A phenylalanine on one helix of the target, a tetratricopeptide repeat protein from Gammaproteobacteria, lies amid aromatic side chains from the starting design, a 92-residue minibinder. All complexes here are models, and every binding outcome is a prediction drawn from them.

Target sequence: MLWLLLTTQLNATTVDCQQLYQQHLETDMKLTYQQFDQTEGSGFRPLAKQCKTEAVQLVKDYIKANNSQEDSLRWHIAQLLGELGNFDEAIQYAQSTIRTEESDGFNWNDYVLGYIAYWQNDIKTLQKQIETLESASAHFGNVMNANLLKTFLEELKSDNC

Starting binder: RLPFFGDLFFFDGDDFFENDRFIELVLDEAGDGLEEVYRFFIKAFEEFAEVLKEEIEEFGDEAARRELKSLIRFERRFREEYERRKRERERR

Predicted starting complex, target first:
């Protein structure tokens, strides 16, 4: 009885990431970009909460199946890879989102460069990118992104202990 | 550490404070970090409100006035949704 209860409890907490990935692969390739990428509880986001490696693959599969050019999908791959500690590949995907056309007051490239600096443990560059974003405070996105990078900066400074 | 991806600003979003889906996405994505995510965004809203107030005071900027009104309404909806989700978690 006790052995059966322990076995049942352990099985109930086990997540089969490959099975979840296959279920998502069957349903998610037909989702719109908005449903796949920008809607909580839909697309890659529920998979990413428990199965980050598989979520990376699912986003790659979605890009291929839909011939998608959306920078956000490649950015989400970069973030997931960074959380997994795969910094080299994360940087490659992040660099692929760098924009050649200016957005009206939104400093996407500065944010991405700061994020890359965080993965590289490059405190000097991270601080510079934060300052640049703070100087562009007329756009809320820059205020938010500066604040996020500041949490990364504090994390890096804390880890030096 | 924040428990979400931090990419919520991939709108070329001129209408950021009109986007109710952002509220749901942020708060659902927060998971166990609901309080930390809430405080992070409230701080940013307050900082941006100060920027807008300064632009209004210095330049009489009508676009900044409209955006500040939108921000105040958005922040209220954000707080209300946070409180609703907090109460739901406490009922367990």
């Amino acid at each position: 009885m006790l052995w059966l209860l322990l076995t049942t409890q352990l099985n109930a907490t086990t997540v089969d990431c490959q099975q979840l990935y296959q279920q998502h692969l069957e349903t998610d390739m037909k989702l719109t970009y908005q449903q796949f990428d920008q809607t909580e509880g839909s697309g890659f986001r529920p998979l990413a909460k428990q199965c980050k490696t598989e979520a990376v693959q699912l986003v790659k599969d979605y890009i291929k199946a839909n011939n998608s050019q959306e920078d956000s999908l490649r950015w989400h791959i970069a973030q997931l890879l960074g959380e997994l500690g795969n910094f080299d590949e994360a940087i490659q995907y992040a660099q692929s989102t760098i924009r050649t056309e200016e957005s009206d007051g939104f400093n996407w490239n500065d944010y991405v460069l700061g994020y890359i600096a965080y993965w590289q443990n490059d405190i000097k560059t991270l601080q510079k990118q934060i300052e640049t974003l703070e100087s562009a405070s007329a756009h809320f996105g820059n205020v938010m992104n500066a604040n996020l990078l500041k949490t990364f900066l504090e994390e890096l400074k804390s880890d030096n202990c | 550490r924040l428990p979400f991806f931090g990419d919520l600003f991939f709108f070329d979003g001129d209408d950021f404070f009109e986007n109710d889906r952002f509220i749901e996405l942020v708060l659902d994505e927060a998971g166990d970090g609901l309080e930390e995510v809430y405080r992070f965004f409230i701080k940013a809203f307050e900082e941006f409100a100060e920027v807008l107030k300064e632009e209004i005071e210095e330049f009489g900027d009508e676009a900044a006035r409209r955006e500040l009104k939108s921000l105040i309404r958005f922040e209220r909806r954000f707080r209300e949704e946070y409180e609703r989700r907090k109460r739901e978690r406490e009922r367990r």

That phenylalanine is target F140. Replacements are always in the binder, and each trial is made on, and compared with, the current lead, initially the starting design.

## Trial 1: positions 10 and 48

Q: What follows from F10→Y + F48→N?

A: The pair is predicted to be strongly deleterious, and no reliable pose emerges. In the current lead, loop residue F10 rests against target D71, S72 and W108, while F48 in helix 2 covers target A138, H139 and F140. A small polar amide may replace that cover poorly, though either replacement could be responsible.

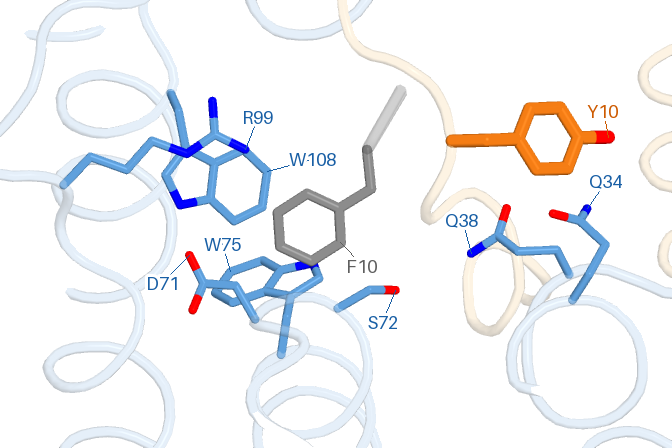
F10→Y overlaid on the earlier pose near target S72 and W108, with the old side chain gray, the new one orange and target residues blue. Dashes in these pictures mark polar contacts in a single prediction; the text follows the consensus of the predictions, so the two can differ.

## Trial 2: positions 44 and 45

Q: How does helix 2 take A44→Y + F45→D?

A: The variant ranks far worse, with no dependable pose. Binder A44 sits against target F140 and M144, and binder F45 also meets F140. Tyrosine may crowd this spot, and aspartate brings charge to a nonpolar surface.

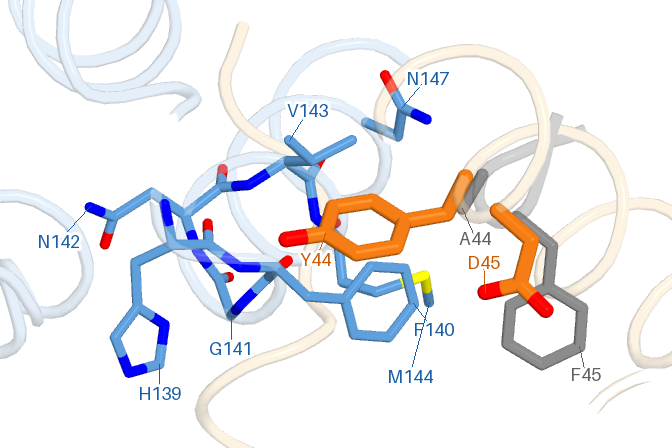
A44→Y + F45→D overlaid on the earlier pose near target F140 and M144.

## Trial 3: positions 12 and 21

Q: What about D12→G + R21→L?

A: This is computed to be highly unfavorable. Glycine gives up the salt bridge from loop residue D12 to target R99. In helix 1, R21 only grazes target Q34 and T39, whereas leucine settles against target Q38. The lost bridge or a looser loop may outweigh that contact.

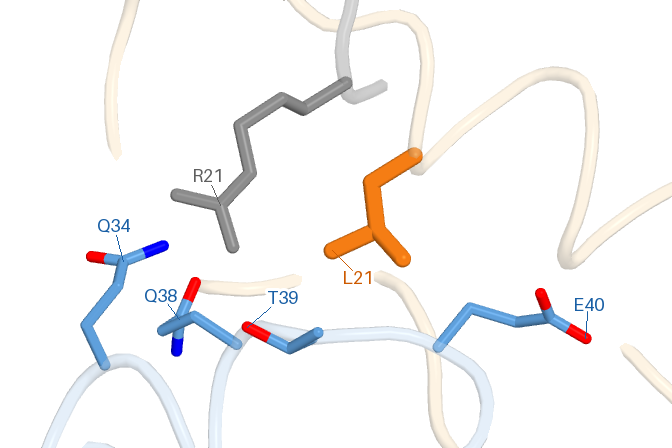
R21→L with target Q34, Q38, T39 and E40.

## Trial 4: positions 11 and 44

Q: Where does F11→E + A44→G leave the design?

A: It ranks better and becomes the current lead. Loop residue F11 only brushes target Q38 and F106, and glutamate finds no stable partner. Glycine keeps just light contact with target F140, M144 and their neighbors. Elsewhere, binder F4 gains target E83, F9 gains target G141, and F10 gains target F106. Shedding bulk may let the binder settle differently, but neither replacement can be credited alone.

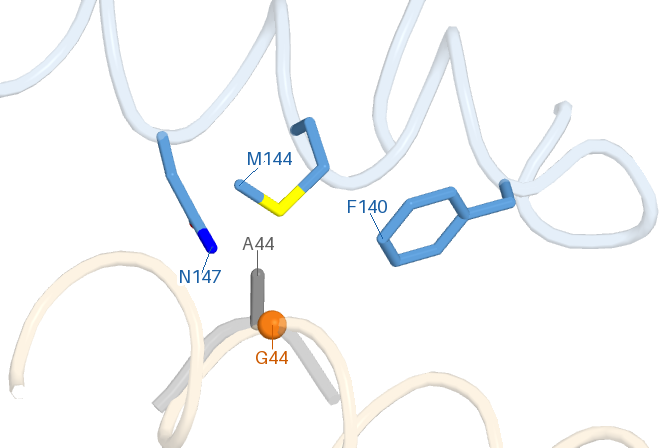
A44→G with target F140, M144 and N147.

## Trial 5: positions 10 and 48

Q: What does F10→V + F48→Y do?

A: It is predicted to be neutral, so the current lead stays. Valine keeps target W108 but loses target F106. Tyrosine still lies against target H139 and F140 and hydrogen-bonds to the backbone of target A138. Unlike asparagine, it preserves the ring, which may be what this position needs.

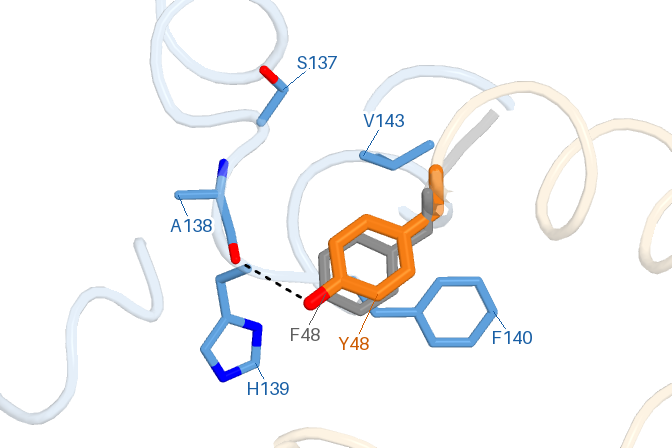
F48→Y with target A138, H139 and F140.

## Trial 6: positions 1 and 40

Q: How does R1→L + F40→Y compare?

A: It ranks about level and is not kept. The binder's first residue is marginal either way, skimming target E83. In helix 2, tyrosine preserves the contacts of F40 with target M144, N147 and L148 and adds a hydrogen bond to the M144 backbone. Binder P3 gains a backbone hydrogen bond to target Q79, while L25 loses target R45.

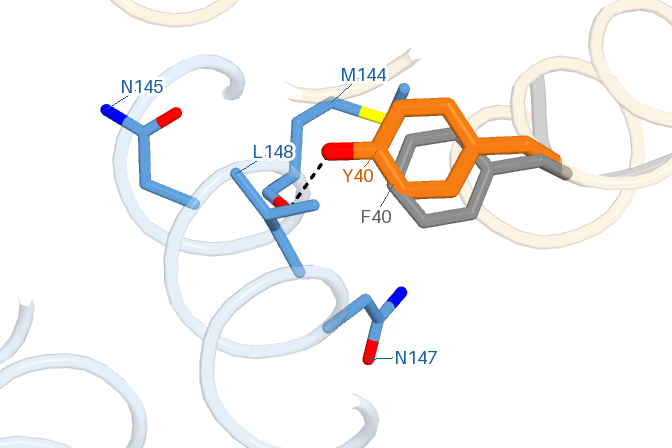
F40→Y with target M144, N147 and L148.

## Trial 7: positions 8 and 40

Q: What comes of L8→S + F40→R?

A: The result is computed to be very unfavorable, and the pose is uncertain. Loop residue L8 has only glancing contact with target Q38. Suspicion therefore falls on placing a charged arginine against nonpolar target M144 and L148, although serine might also disturb the loop.

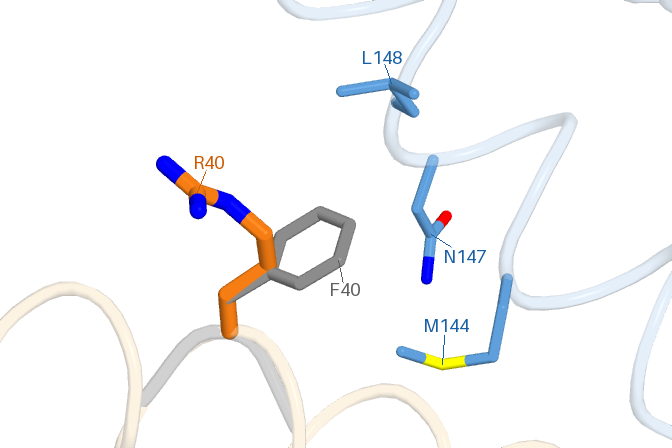
F40→R overlaid on the earlier pose near target M144, N147 and L148.

## Trial 8: positions 10 and 47

Q: Does F10→P + E47→Q change the ranking?

A: The prediction is neutral, and neither is kept. Position 10 trades contact with target F106 and W108 for a backbone hydrogen bond to target H139, and binder E11 pairs with target R99. In helix 2, glutamine retains the hydrogen bond of E47 to target N147 and adds contact with target V143, so the charge seems dispensable.

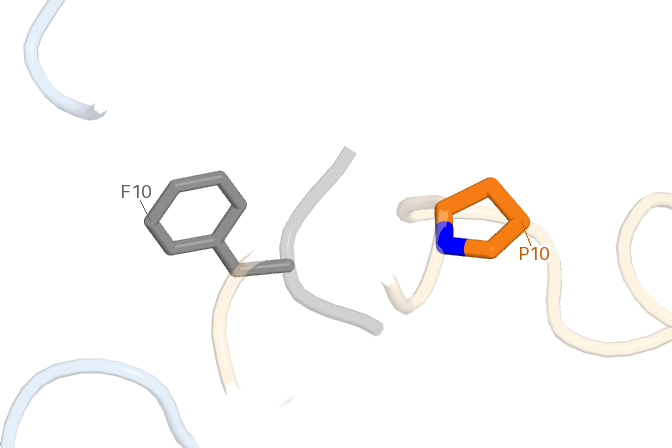
F10→P, with the old binder overlaid on the new pose and no target residue near enough to draw.

## Trial 9: positions 28 and 29

Q: How does helix 1 respond to D28→Y + E29→K?

A: The variant ranks worse. Tyrosine keeps the contact of D28 with target E40 and reaches target K49, and binder R85 gains a salt bridge to that same E40. However, lysine replaces the salt bridge between binder E29 and target R45 with neighboring positive charges, a plausible source of the penalty.

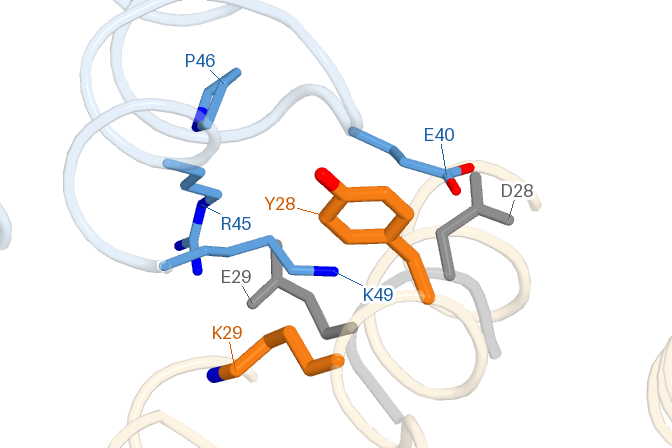
D28→Y + E29→K with target E40, R45 and K49.

## Trial 10: positions 17 and 40

Q: What is the effect of F17→G + F40→L?

A: It is predicted to be severely deleterious, leaving no trustworthy pose. Glycine removes the loop ring that touches target F140. Leucine remains hydrophobic but may cover target M144 and L148 less fully than a ring does. The two effects cannot be separated.

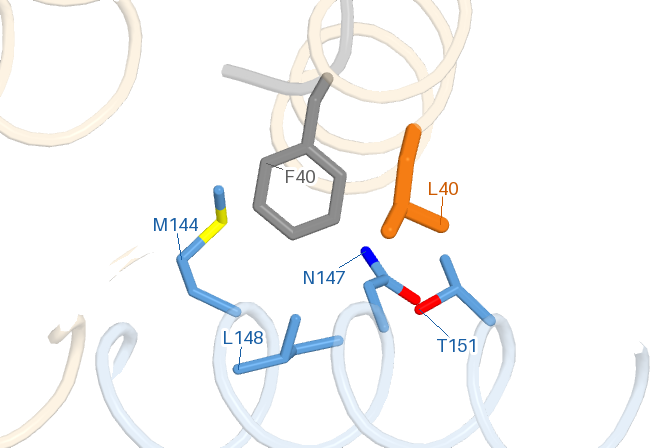
F40→L with target M144, N147, L148 and T151.

## Trial 11: positions 12 and 45

Q: How does D12→E + F45→R fare?

A: It is computed to be unfavorable. In the current lead, D12 has no lasting target contact, and glutamate makes none either. Arginine only skims target F140, where binder F45 fits snugly. That loss is the likelier cause, even though binder L25 picks up target Q38.

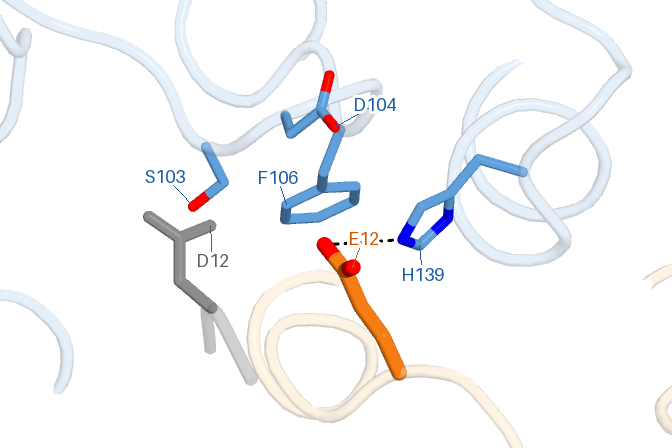
D12→E, with the old binder overlaid on the new pose, near target F106 and H139.

## Trial 12: positions 9 and 45

Q: What happens with F9→M + F45→H?

A: The design ranks worse. Loop residue F9 nestles against target F106, F140, G141 and M144, whereas flexible methionine makes only faint contact in that region. Histidine still meets target F140, but with a smaller, more polar ring. Either could explain the decline, which comes despite a new contact between binder F4 and target F44.

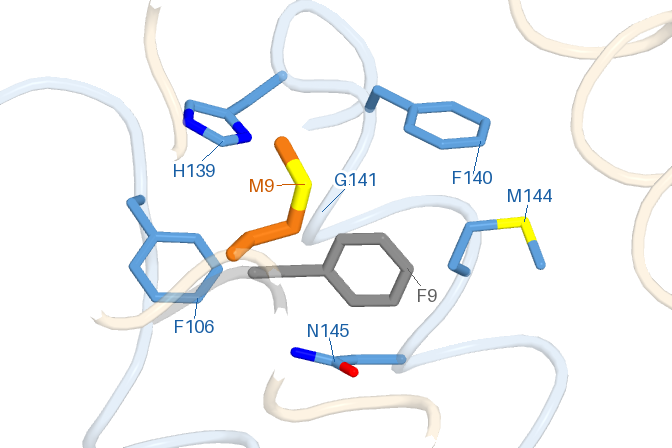
F9→M with target F106, F140, G141 and M144.

## Trial 13: positions 10 and 17

Q: What does the loop make of F10→W + F17→I?

A: The pair is predicted to be strongly deleterious, and the binder cannot be placed with confidence. Tryptophan may be too bulky beside target F106 and W108, while branched isoleucine lacks the flat face that binder F17 offers target F140.

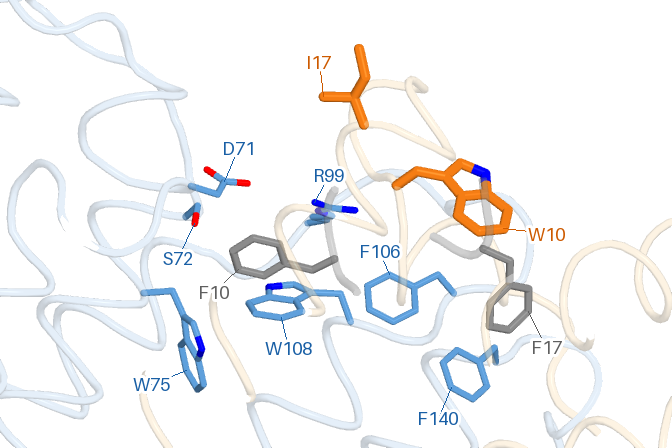
F10→W + F17→I overlaid on the earlier pose near target F106, W108 and F140.

## Trial 14: positions 12 and 29

Q: Where does D12→E + E29→Q rank?

A: It ranks about the same and is not adopted. Position 12 again lacks a steady partner, which strengthens the case against F45→R in trial 11. Glutamine exchanges the salt bridge to target R45 for a hydrogen bond and avoids the like charge of target E40. A neutral polar partner appears sufficient here.

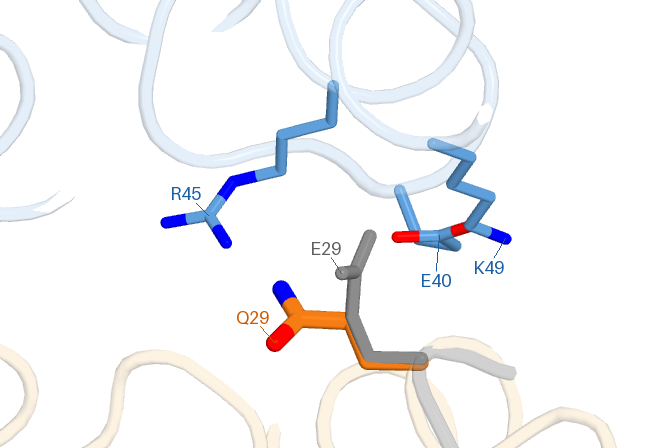
E29→Q with target E40, R45 and K49.

## Trial 15: positions 1 and 2

Q: How does the N-terminus handle R1→N + L2→M?

A: The change is computed to be neutral, leaving the current lead in place. Asparagine drops the faint contacts of R1 with target E83 and Y118, and methionine touches target L148 as leucine does. Binder F4 shifts from target E83 to H76. This end of the chain seems permissive.

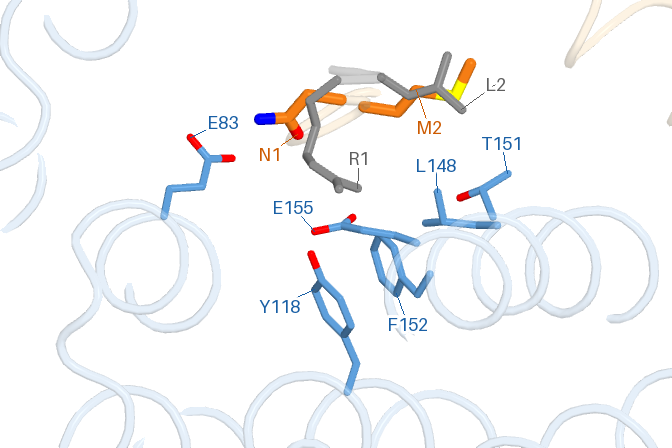
R1→N + L2→M with target E83, Y118 and L148.

## Trial 16: positions 6 and 10

Q: What results from G6→L + F10→V?

A: The pair is predicted to be beneficial and becomes the current lead. Loop residue G6 only brushes target W108, Y111 and N145. Leucine instead lodges among target F44, R45, H76, Q79 and L80, with a backbone hydrogen bond to R45. Valine has no steady contact.

The loop rearranges: binder F4 reaches target K52, L2 leaves target L148, and D7 escapes the like charge of target D37 while bonding to target W75 and, through its backbone, target R45. Since F10→V was part of a neutral pair in trial 5, leucine filling a largely hydrophobic pocket is the likelier cause, though it is never tested alone.

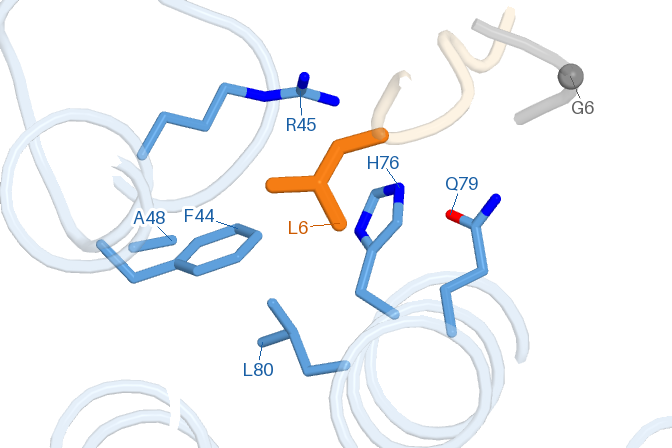
G6→L, with the old binder overlaid on the new pose, among target F44, R45, H76, Q79 and L80.

## Trial 17: positions 17 and 41

Q: What does F17→L + F41→D bring?

A: It ranks far worse, with no credible pose. Leucine removes the ring beside target F140, and aspartate puts a charge where F41 of helix 2 meets target M144. Both plausibly weaken the nonpolar interface.

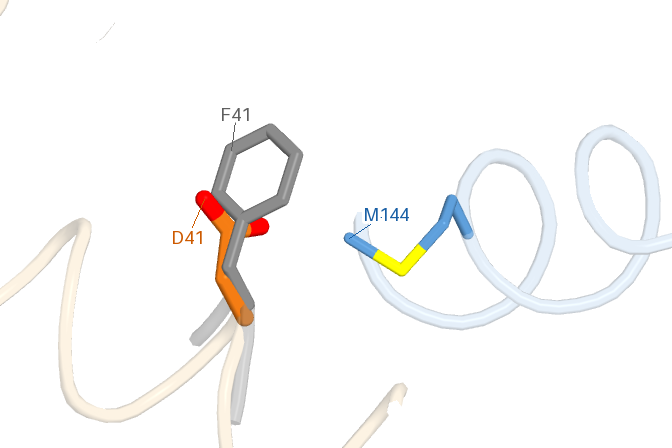
F41→D overlaid on the earlier pose near target M144.

## What the target wants

The best design comes from trial 16 and carries G6→L + F10→V + F11→E + A44→G. It ranks far better than the start, with a confidently modeled interface.

Final binder: RLPFFLDLFVEDGDDFFENDRFIELVLDEAGDGLEEVYRFFIKGFEEFAEVLKEEIEEFGDEAARRELKSLIRFERRFREEYERRKRERERR

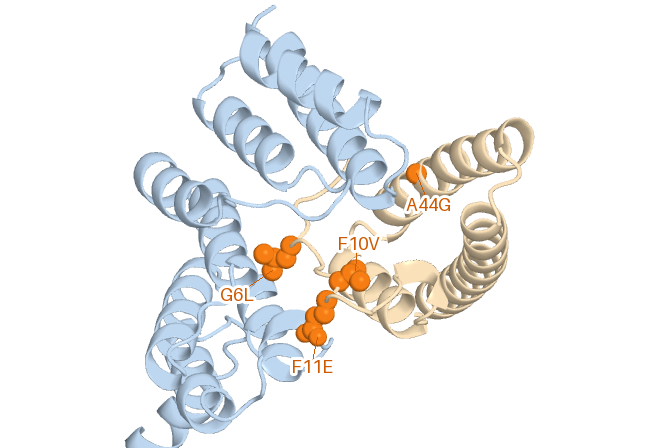
The final complex, with the target pale blue, the binder pale orange and side chains that differ from the start as orange spheres.

Because replacements come in pairs, preferences at single positions are inferences. The predictions favor aromatic rings at binder positions 16, 17, 45 and 48 around target F140, and at 40 and 41 against target M144. Tyrosine appears acceptable at 40 and 48, while 16 is untested.

In the loop, they favor leucine at 6 in the pocket by target F44 and L80, and phenylalanine at 9, which now lies against target S72, W75, H76 and W108. Between them, binder D7 hydrogen-bonds to target W75, Q79 and Y111. Glutamate or glutamine suits position 29 opposite target R45, and position 47 opposite target N147.

The predictions argue against charge at binder 40, 41 or 45, lysine at 29, loss of the ring at 17, and added bulk at 10 or 44, where the best design uses small residues.